An exposed phenylalanine stands out from a helix of the target, a DUF4406 domain-containing protein from Oribacterium, amid a run of aromatic side chains bordered by charged ones. A 79-residue minibinder of four helices was modelled against this surface. Every structure and every effect on binding described here came from computation, not measurement.

Target sequence: MDIYISQPMEGREKAECDKELANVATALEKEYKNKRIGFFFRTCTDDRYLKMFDFFRNVFFLGESKAVYFVDGWEKDKLCRIEREICETFNLNIIKSK

Starting binder: MSKEEIFEKLFDILESPDDDDADEFAELLKELKKESGGKMSLREFARDMMFFMGEESDDDDEVSELFEEFLEEMRSVEQ

Folding the sequences together gives this model.
């Protein structure tokens, strides 16, 4: 997997998040041709086991990535901040949209 | 630290309303990395935790479905 997308989801509707993810993935595919864009799992649920399962599944793909892209607004999202700390702790490559 | 202890601690961090939880998570990861002698990989850590959860919830249809999805996703990444 080439690019992992960290997307803010807290307090947002699943349909809104899915649309944003598709737009971001499309833009990244255009900019980084021949790169595989990794989708992380976005189960919006109150079940603690499903939340933890999604979290570890995302950590697995984060660890498989060559680069990580943070969607605008990530600084306000707890899970995105956690994923950011993982990137910094394990020295993962963070892509900037400059 | 056992996988059960890691699960419970991470769950508490993720469910807490505190803004400092990302820092607390980072400290946990640093401790786990030290315990492994610096050999810990995110991939293997996450994979081991997901297999742990799959075994603990084998009779839960929702968890079983997610575990099958994970197996497909893992296969597509590893090729």
């Amino acid at each position: 997997m080439d690019i992992y997308i960290s997307q803010p989801m807290e307090g947002r509707e699943k349909a809104e998040c899915d649309k944003e993810l598709a737009n971001v993935a499309t833009a990244l595919e255009k900019e980084y041709k021949n790169k595989r864009i990794g989708f992380f799992f976005r189960t919006c649920t109150d079940d603690r086991y499903l939340k933890m399962f999604d979290f570890f599944r995302n950590v697995f793909f984060l660890g498989e990535s060559k680069a990580v892209y943070f969607v605008d607004g990530w600084e306000k999202d707890k899970l995105c901040r956690i994923e950011r700390e993982i990137c910094e702790t394990f020295n993962l490559n963070i892509i900037k949209s400059k | 630290m056992s996988k059960e202890e890691i699960f419970e601690k991470l769950f508490d961090i993720l469910e807490s309303p505190d803004d400092d939880d990302a820092d607390e998570f980072a400290e946990l990861l640093k401790e786990l990395k030290k315990e492994s002698g610096g050999k810990m990989s995110l991939r293997e850590f996450a994979r081991d935790m997901m297999f742990f959860m799959g075994e603990e919830s084998d009779d839960d249809d929702e968890v079983s479905e997610l575990f099958e999805e994970f197996l497909e996703e893992m296969r597509s990444v590893e090729q």

That phenylalanine, the target's Phe60, initially lay against the binder's third and fourth helices. All substitutions were made in the binder, each pair on the best design so far.

## Mutant 1: F67L and E73L

In helix 4, Phe67 touched target Phe53 and Glu73 touched target Phe61. Predicted binding was preserved. Leu67 made no steady contact, whereas Leu73 lay against target Arg57, Phe60 and Phe61, so loss and gain may have cancelled. Neither substitution was kept.

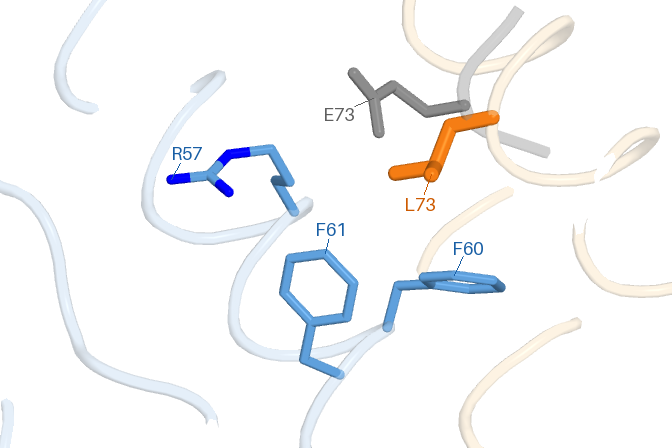
E73L near target Arg57, Phe60 and Phe61, with the old binder overlaid on the new pose, the old side chain gray, the new one orange and target residues blue. Only one of the repeated predictions is pictured each time, with dashes for its possible hydrogen bonds; the text goes by what most predictions agree on, which may be fewer bonds.

## Mutant 2: L29Q and F70K

Leu29 of helix 2 contacted target Ile86 and Phe90; Phe70 of helix 4 contacted target Phe53, Arg57 and Phe60. The pair was likely a setback. Gln29 hydrogen-bonded to target Thr89 but left Phe90. Lys70 bonded to target Thr43 and Asp54, but left Phe60 and brought positive charge close to Arg57. The new polar bonds apparently did not repay the lost packing.

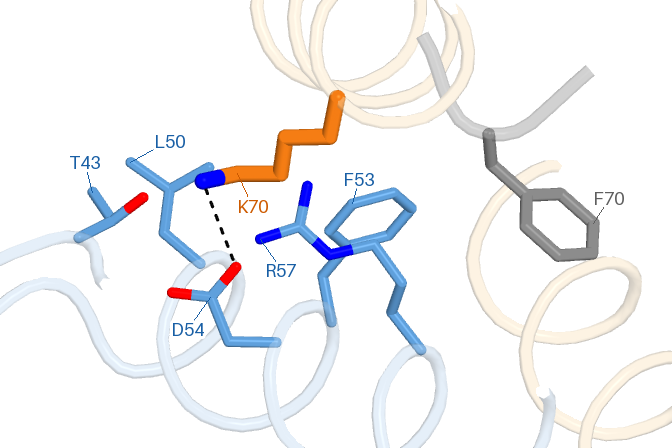
F70K with target Thr43, Leu50, Phe53, Asp54 and Arg57, the old binder overlaid.

## Mutant 3: L14M and E69I

Leu14 of helix 1 touched target Met52 and Phe55, its backbone bonding to Lys78; Glu69 of helix 4 formed a salt bridge with target Arg57. The mutant was expected to bind as avidly as the start, which was retained. Met14 reached target Leu79 but lost the backbone bond, and Ile69 made no steady contact, suggesting that the bridge was dispensable.

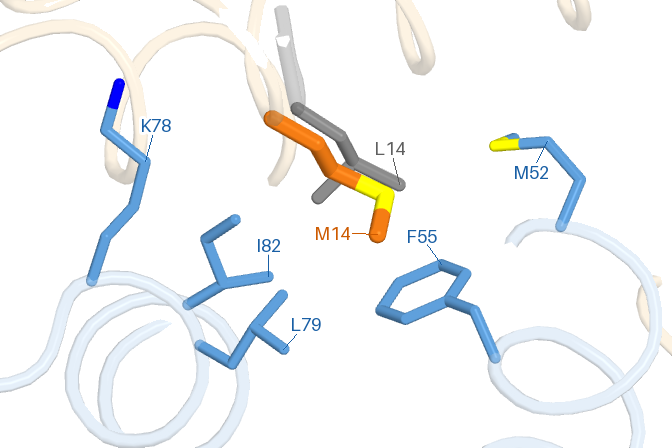
L14M beside target Met52, Phe55, Lys78, Leu79 and Ile82.

## Mutant 4: K33Q and M53L

Lys33 of helix 2 rested on target Phe90, and Met53 of helix 3 on target Tyr49, Met52, Phe53 and Phe56. Modelled binding was essentially unchanged, and the start stayed. Gln33 still met Phe90, and Leu53 kept every partner but Phe56, probably because leucine resembles methionine in bulk and hydrophobicity.

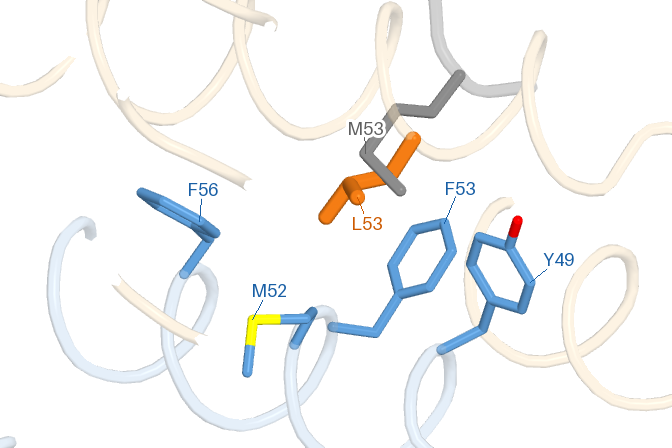
M53L among target Tyr49, Met52, Phe53 and Phe56, the old binder overlaid.

## Mutant 5: A26L and E62Q

Ala26 of helix 2 touched target Glu85, and Glu62 of helix 4 touched target Leu50. The prediction was a setback. Leu26 added target Thr89 and Gln62 kept Leu50, while the backbone bond to target Lys78 passed from binder Leu14 to Asp18. These contacts did not explain the decline.

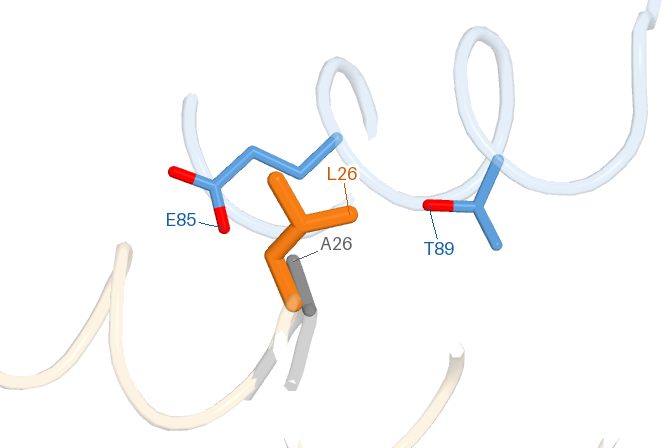
A26L next to target Glu85 and Thr89.

## Mutant 6: F7Y and A22S

Phe7 of helix 1 lay on target Tyr49 and Met52, and Ala22, in the first loop, on target Arg81 and Ile82. Expected avidity matched that of the start, so neither substitution was adopted. Tyr7 had no steady partner and Ser22 only grazed the target, although new packing by binder Phe11 and Leu14 may have compensated.

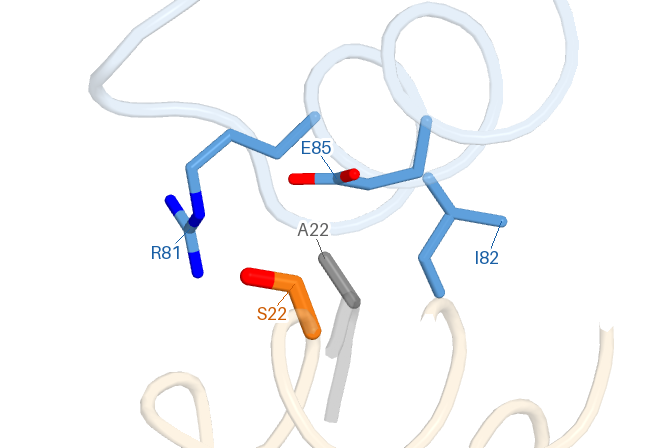
A22S near target Arg81, Ile82 and Glu85.

## Mutant 7: R43K and V63L

Arg43 of helix 3 lay on target Phe60 and paired with Glu64; Val63 of helix 4 touched only target Leu50. Predicted binding improved, and this became the best design so far. Lys43 preserved the arginine's contacts, while Leu63 also reached target Tyr49 and Phe53. The longer hydrophobic side chain was a plausible cause, though it was not tested alone.

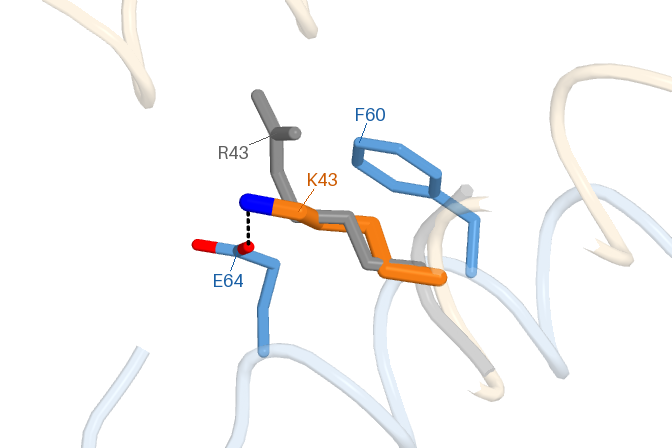
R43K with target Phe60 and Glu64.

## Mutant 8: F7V and L66A

Phe7 now touched target Arg48, Tyr49 and Met52, and Leu66 of helix 4 touched target Phe53. The pair was likely an improvement and was carried forward. Val7 merely brushed target Met52 and Phe56, Ala66 kept Phe53, and binder Leu10 gained target Phe55. Smaller side chains may have let the helices settle differently.

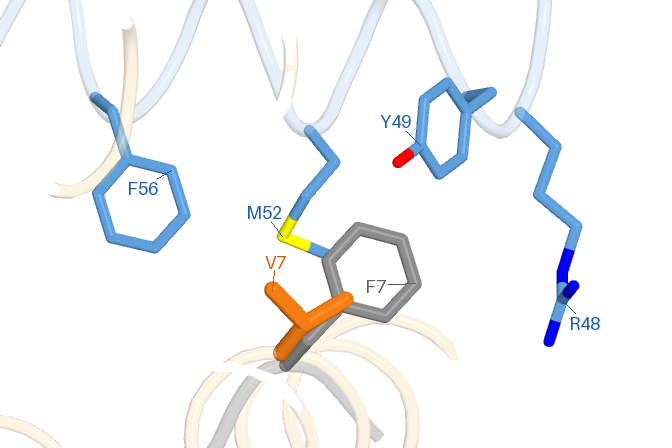
F7V near target Arg48, Tyr49, Met52 and Phe56.

## Mutant 9: D21N and M74I

Asp21 in the first loop formed a salt bridge with target Lys78, and Met74 of helix 4 touched target Phe60. The mutant was predicted to bind more avidly and became the best design so far. Asn21 hydrogen-bonded to Lys78, Ile74 stayed on Phe60, and binder Phe70 gained target Arg57. Removing a charge may have eased repulsion within the acidic loop, or the stiffer isoleucine may have firmed the packing.

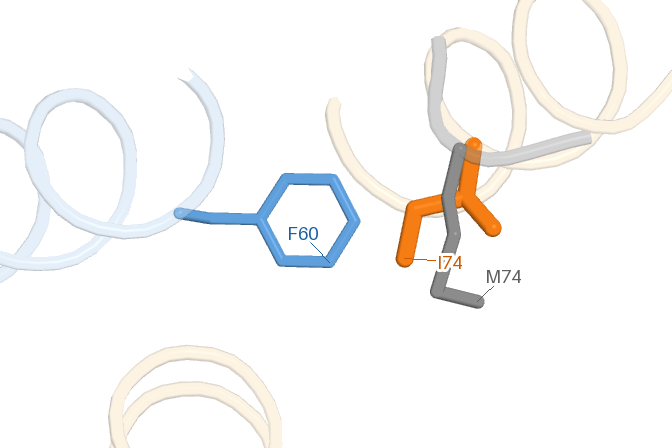
M74I against target Phe60.

## Mutant 10: A22S and F67I

Ala22 contacted target Arg81 and Ile82, and Phe67 contacted target Phe53. Computed binding was severely impaired. Ser22 lost Ile82, while Ile67 still touched Phe53. Since serine at 22 and leucine at 67 had each been tolerated in other pairings, the fault may have lain with the altered background or with isoleucine, whose β-branching suits helices less well.

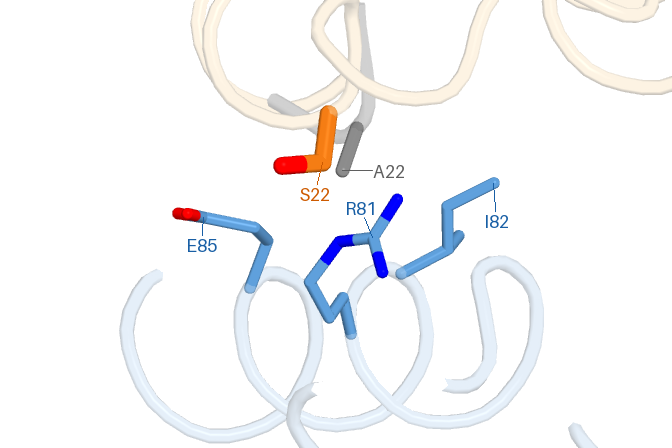
A22S beside target Arg81, Ile82 and Glu85.

## Mutant 11: P17G and F25M

Pro17 in the first loop had no steady partner; Phe25 of helix 2 lay on target Phe55 and Phe56. This was a predicted setback. Gly17 also made no contact, and Met25 exchanged Phe56 for target Ile82. A looser loop or the loss of aromatic packing could have been responsible.

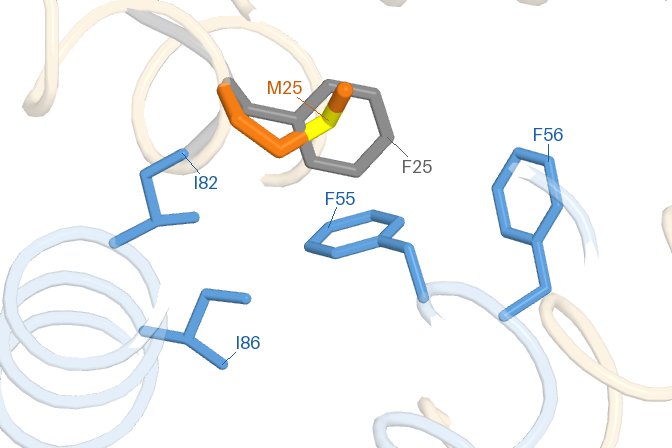
F25M among target Phe55, Phe56, Ile82 and Ile86.

## Mutant 12: K9E and M53I

Lys9 of helix 1 made no steady target contact, whereas Met53 touched target Met52, Phe53 and Phe56. The mutant was expected to bind less avidly than the best design so far. Glu9 remained free and Ile53 kept the same partners, leaving no evident cause at either position.

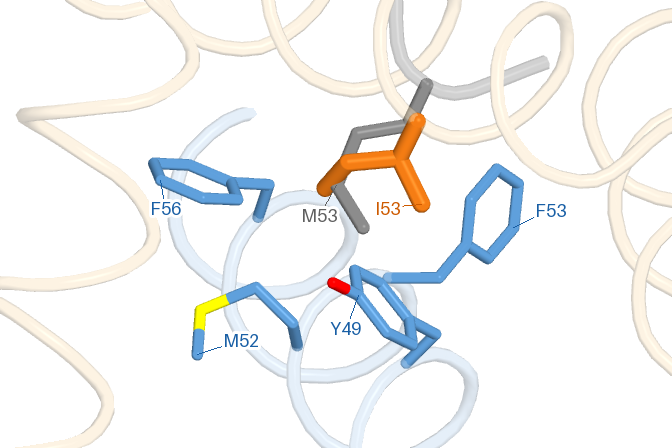
M53I with target Tyr49, Met52, Phe53 and Phe56.

## Mutant 13: K9E and D12E

Neither Lys9 nor Asp12, both in helix 1, held a target contact. Modelled binding was impaired. Neither glutamate reached the target, but binder Val7 and Leu10 lost target Met52, hinting at an indirect shift of the helix. Because K9E recurred here, the previous decline could not be assigned to M53I.

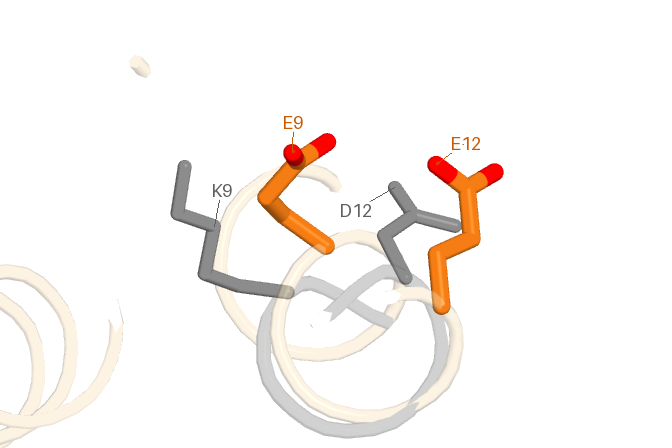
K9E and D12E, with no target residue close enough to be drawn.

## Mutant 14: L10M and K39N

Leu10 of helix 1 contacted target Met52, Phe55 and Phe56; Lys39, in the loop before helix 3, had no steady partner. The pair was likely detrimental. Met10 only skimmed Met52 and Phe56, Asn39 stayed free, and binder Asn21 lost its bond to target Lys78. Leucine may have filled this hydrophobic patch better.

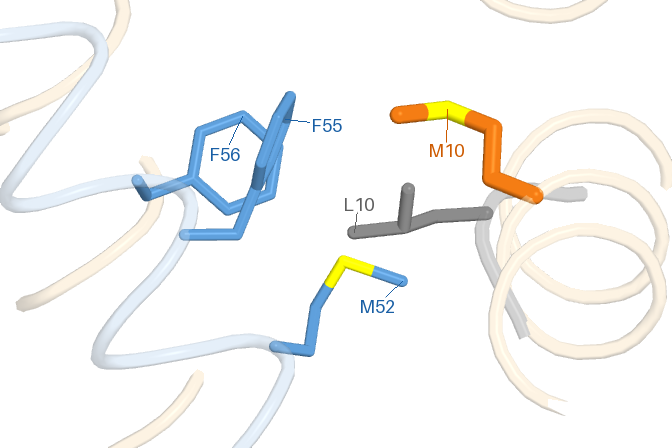
L10M near target Met52, Phe55 and Phe56.

## Mutant 15: K43Y and F70I

Lys43 touched target Phe60 and Gly63 and paired with Glu64; Phe70 spanned target Phe53, Arg57 and Phe60. Predicted avidity fell far below that of the best design so far. Tyr43 still packed but could form no salt bridge, and Ile70 no longer reached Phe60. Either loss could have contributed.

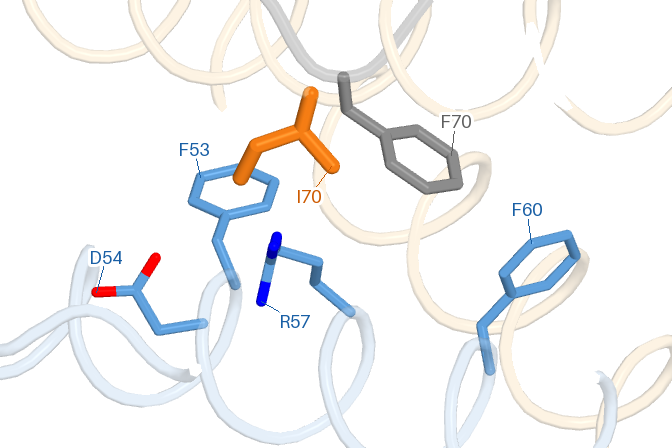
F70I with target Phe53, Asp54, Arg57 and Phe60.

## Mutant 16: E15S and L42N

Glu15 of helix 1 grazed target Arg48, while Leu42 of helix 3 sat among target Val59, Ile86, Phe90 and Leu92. Computed binding was weakened. Ser15 touched Arg48, and Asn42 hydrogen-bonded to the target backbone at Val59 and Phe60 but packed only against Phe90. An amide was probably a poor occupant of so nonpolar a hollow.

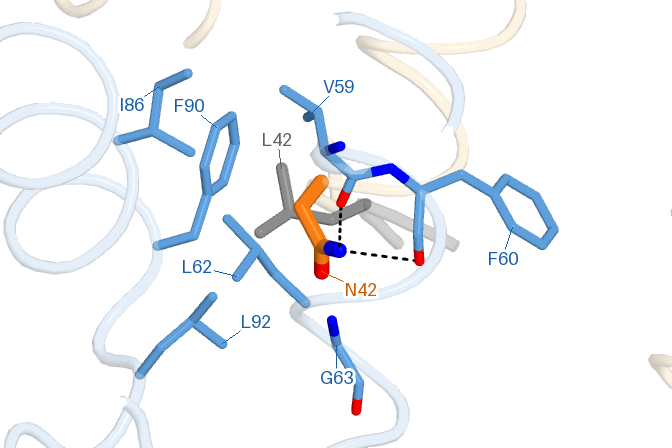
L42N amid target Val59, Phe60, Leu62, Gly63, Ile86, Phe90 and Leu92.

## Mutant 17: S16G and E62R

The backbone of Ser16, in the first loop, bonded to target Lys78; Glu62 touched target Leu50 near the like-charged Asp47. The model indicated a setback. Gly16 kept its bond and Arg62 kept Leu50 without pairing with Asp47. Binder Asp18 lost its backbone bond to Lys78, perhaps because glycine loosened the loop.

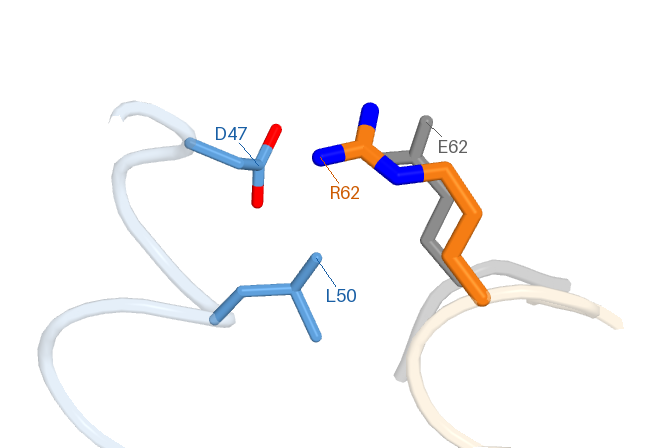
E62R near target Asp47 and Leu50.

## Mutant 18: A46V and E62D

Ala46 of helix 3 lay against target Val59 and Phe60, and Glu62 against target Leu50. The mutant was expected to bind far less avidly. Val46 added target Phe56, the shorter Asp62 lost steady contact, and binder Val7 and Leu10 left target Met52. Valine may have crowded a close fit, although the loss at 62 could also have mattered.

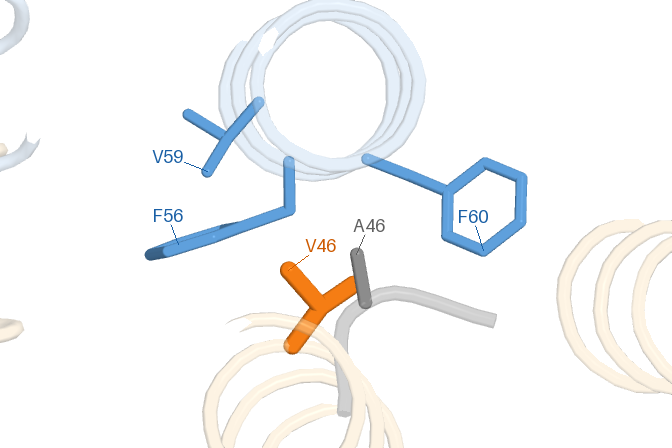
A46V against target Phe56, Val59 and Phe60.

## Mutant 19: E15I and F70A

Glu15 made only glancing contact with target Arg48, while Phe70 covered target Phe53, Arg57 and Phe60. Predicted binding was severely impaired. Ile15 had no steady partner and Ala70 retained only Phe53. Every replacement of Phe70 had lost Phe60 and accompanied a decline, suggesting that the ring mattered, although none was tested alone.

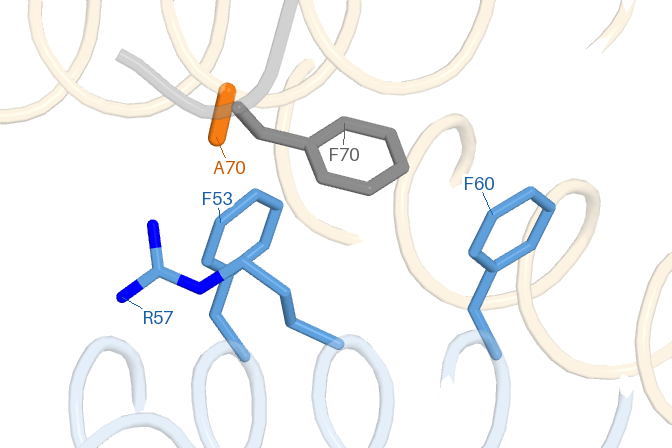
F70A with target Phe53, Arg57 and Phe60.

## What the predictions favored

Mutant 9 was the best design overall, carrying F7V, D21N, R43K, V63L, L66A and M74I. Its modelled interface was confident, and it was predicted to bind far better than the start.

Final binder: MSKEEIVEKLFDILESPDDDNADEFAELLKELKKESGGKMSLKEFARDMMFFMGEESDDDDELSEAFEEFLEEIRSVEQ

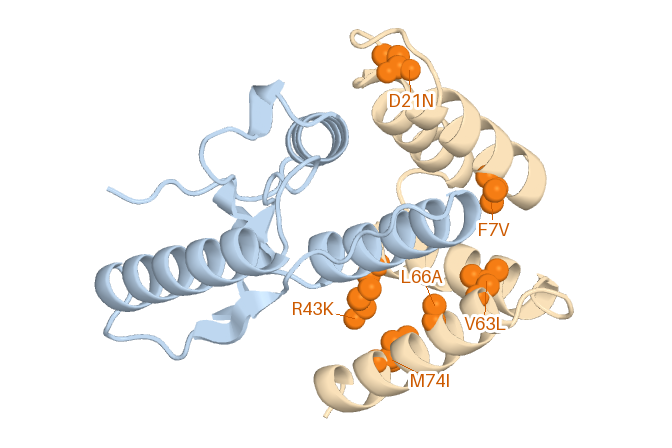
The final complex, with the target pale blue, the binder pale orange and side chains that differ from the start as orange spheres.

The predictions favored a broad hydrophobic cover over target Met52, Phe53, Phe55, Phe56 and Phe60. In the binder, this meant aromatic rings at 25 and 70, leucine at 10 and 63, methionine at 50 and 53, and isoleucine at 74, with small residues sufficing at 7 and 66. Leu29 and Leu42 covered the neighboring patch around target Ile86 and Phe90. At the rim, the favored design placed a positive side chain at 43 for target Glu64, Asp19 for target Arg81, and Asn21 and loop backbone groups for target Lys78.

Since substitutions came in pairs, the cautions remained inferences. The predictions disfavored polar residues at 29 and 42, any tested replacement of Phe70 or Glu62, larger side chains in place of Ala26 or Ala46, glycine in the first loop, and glutamate at 9. New hydrogen bonds did not appear to compensate for lost hydrophobic packing.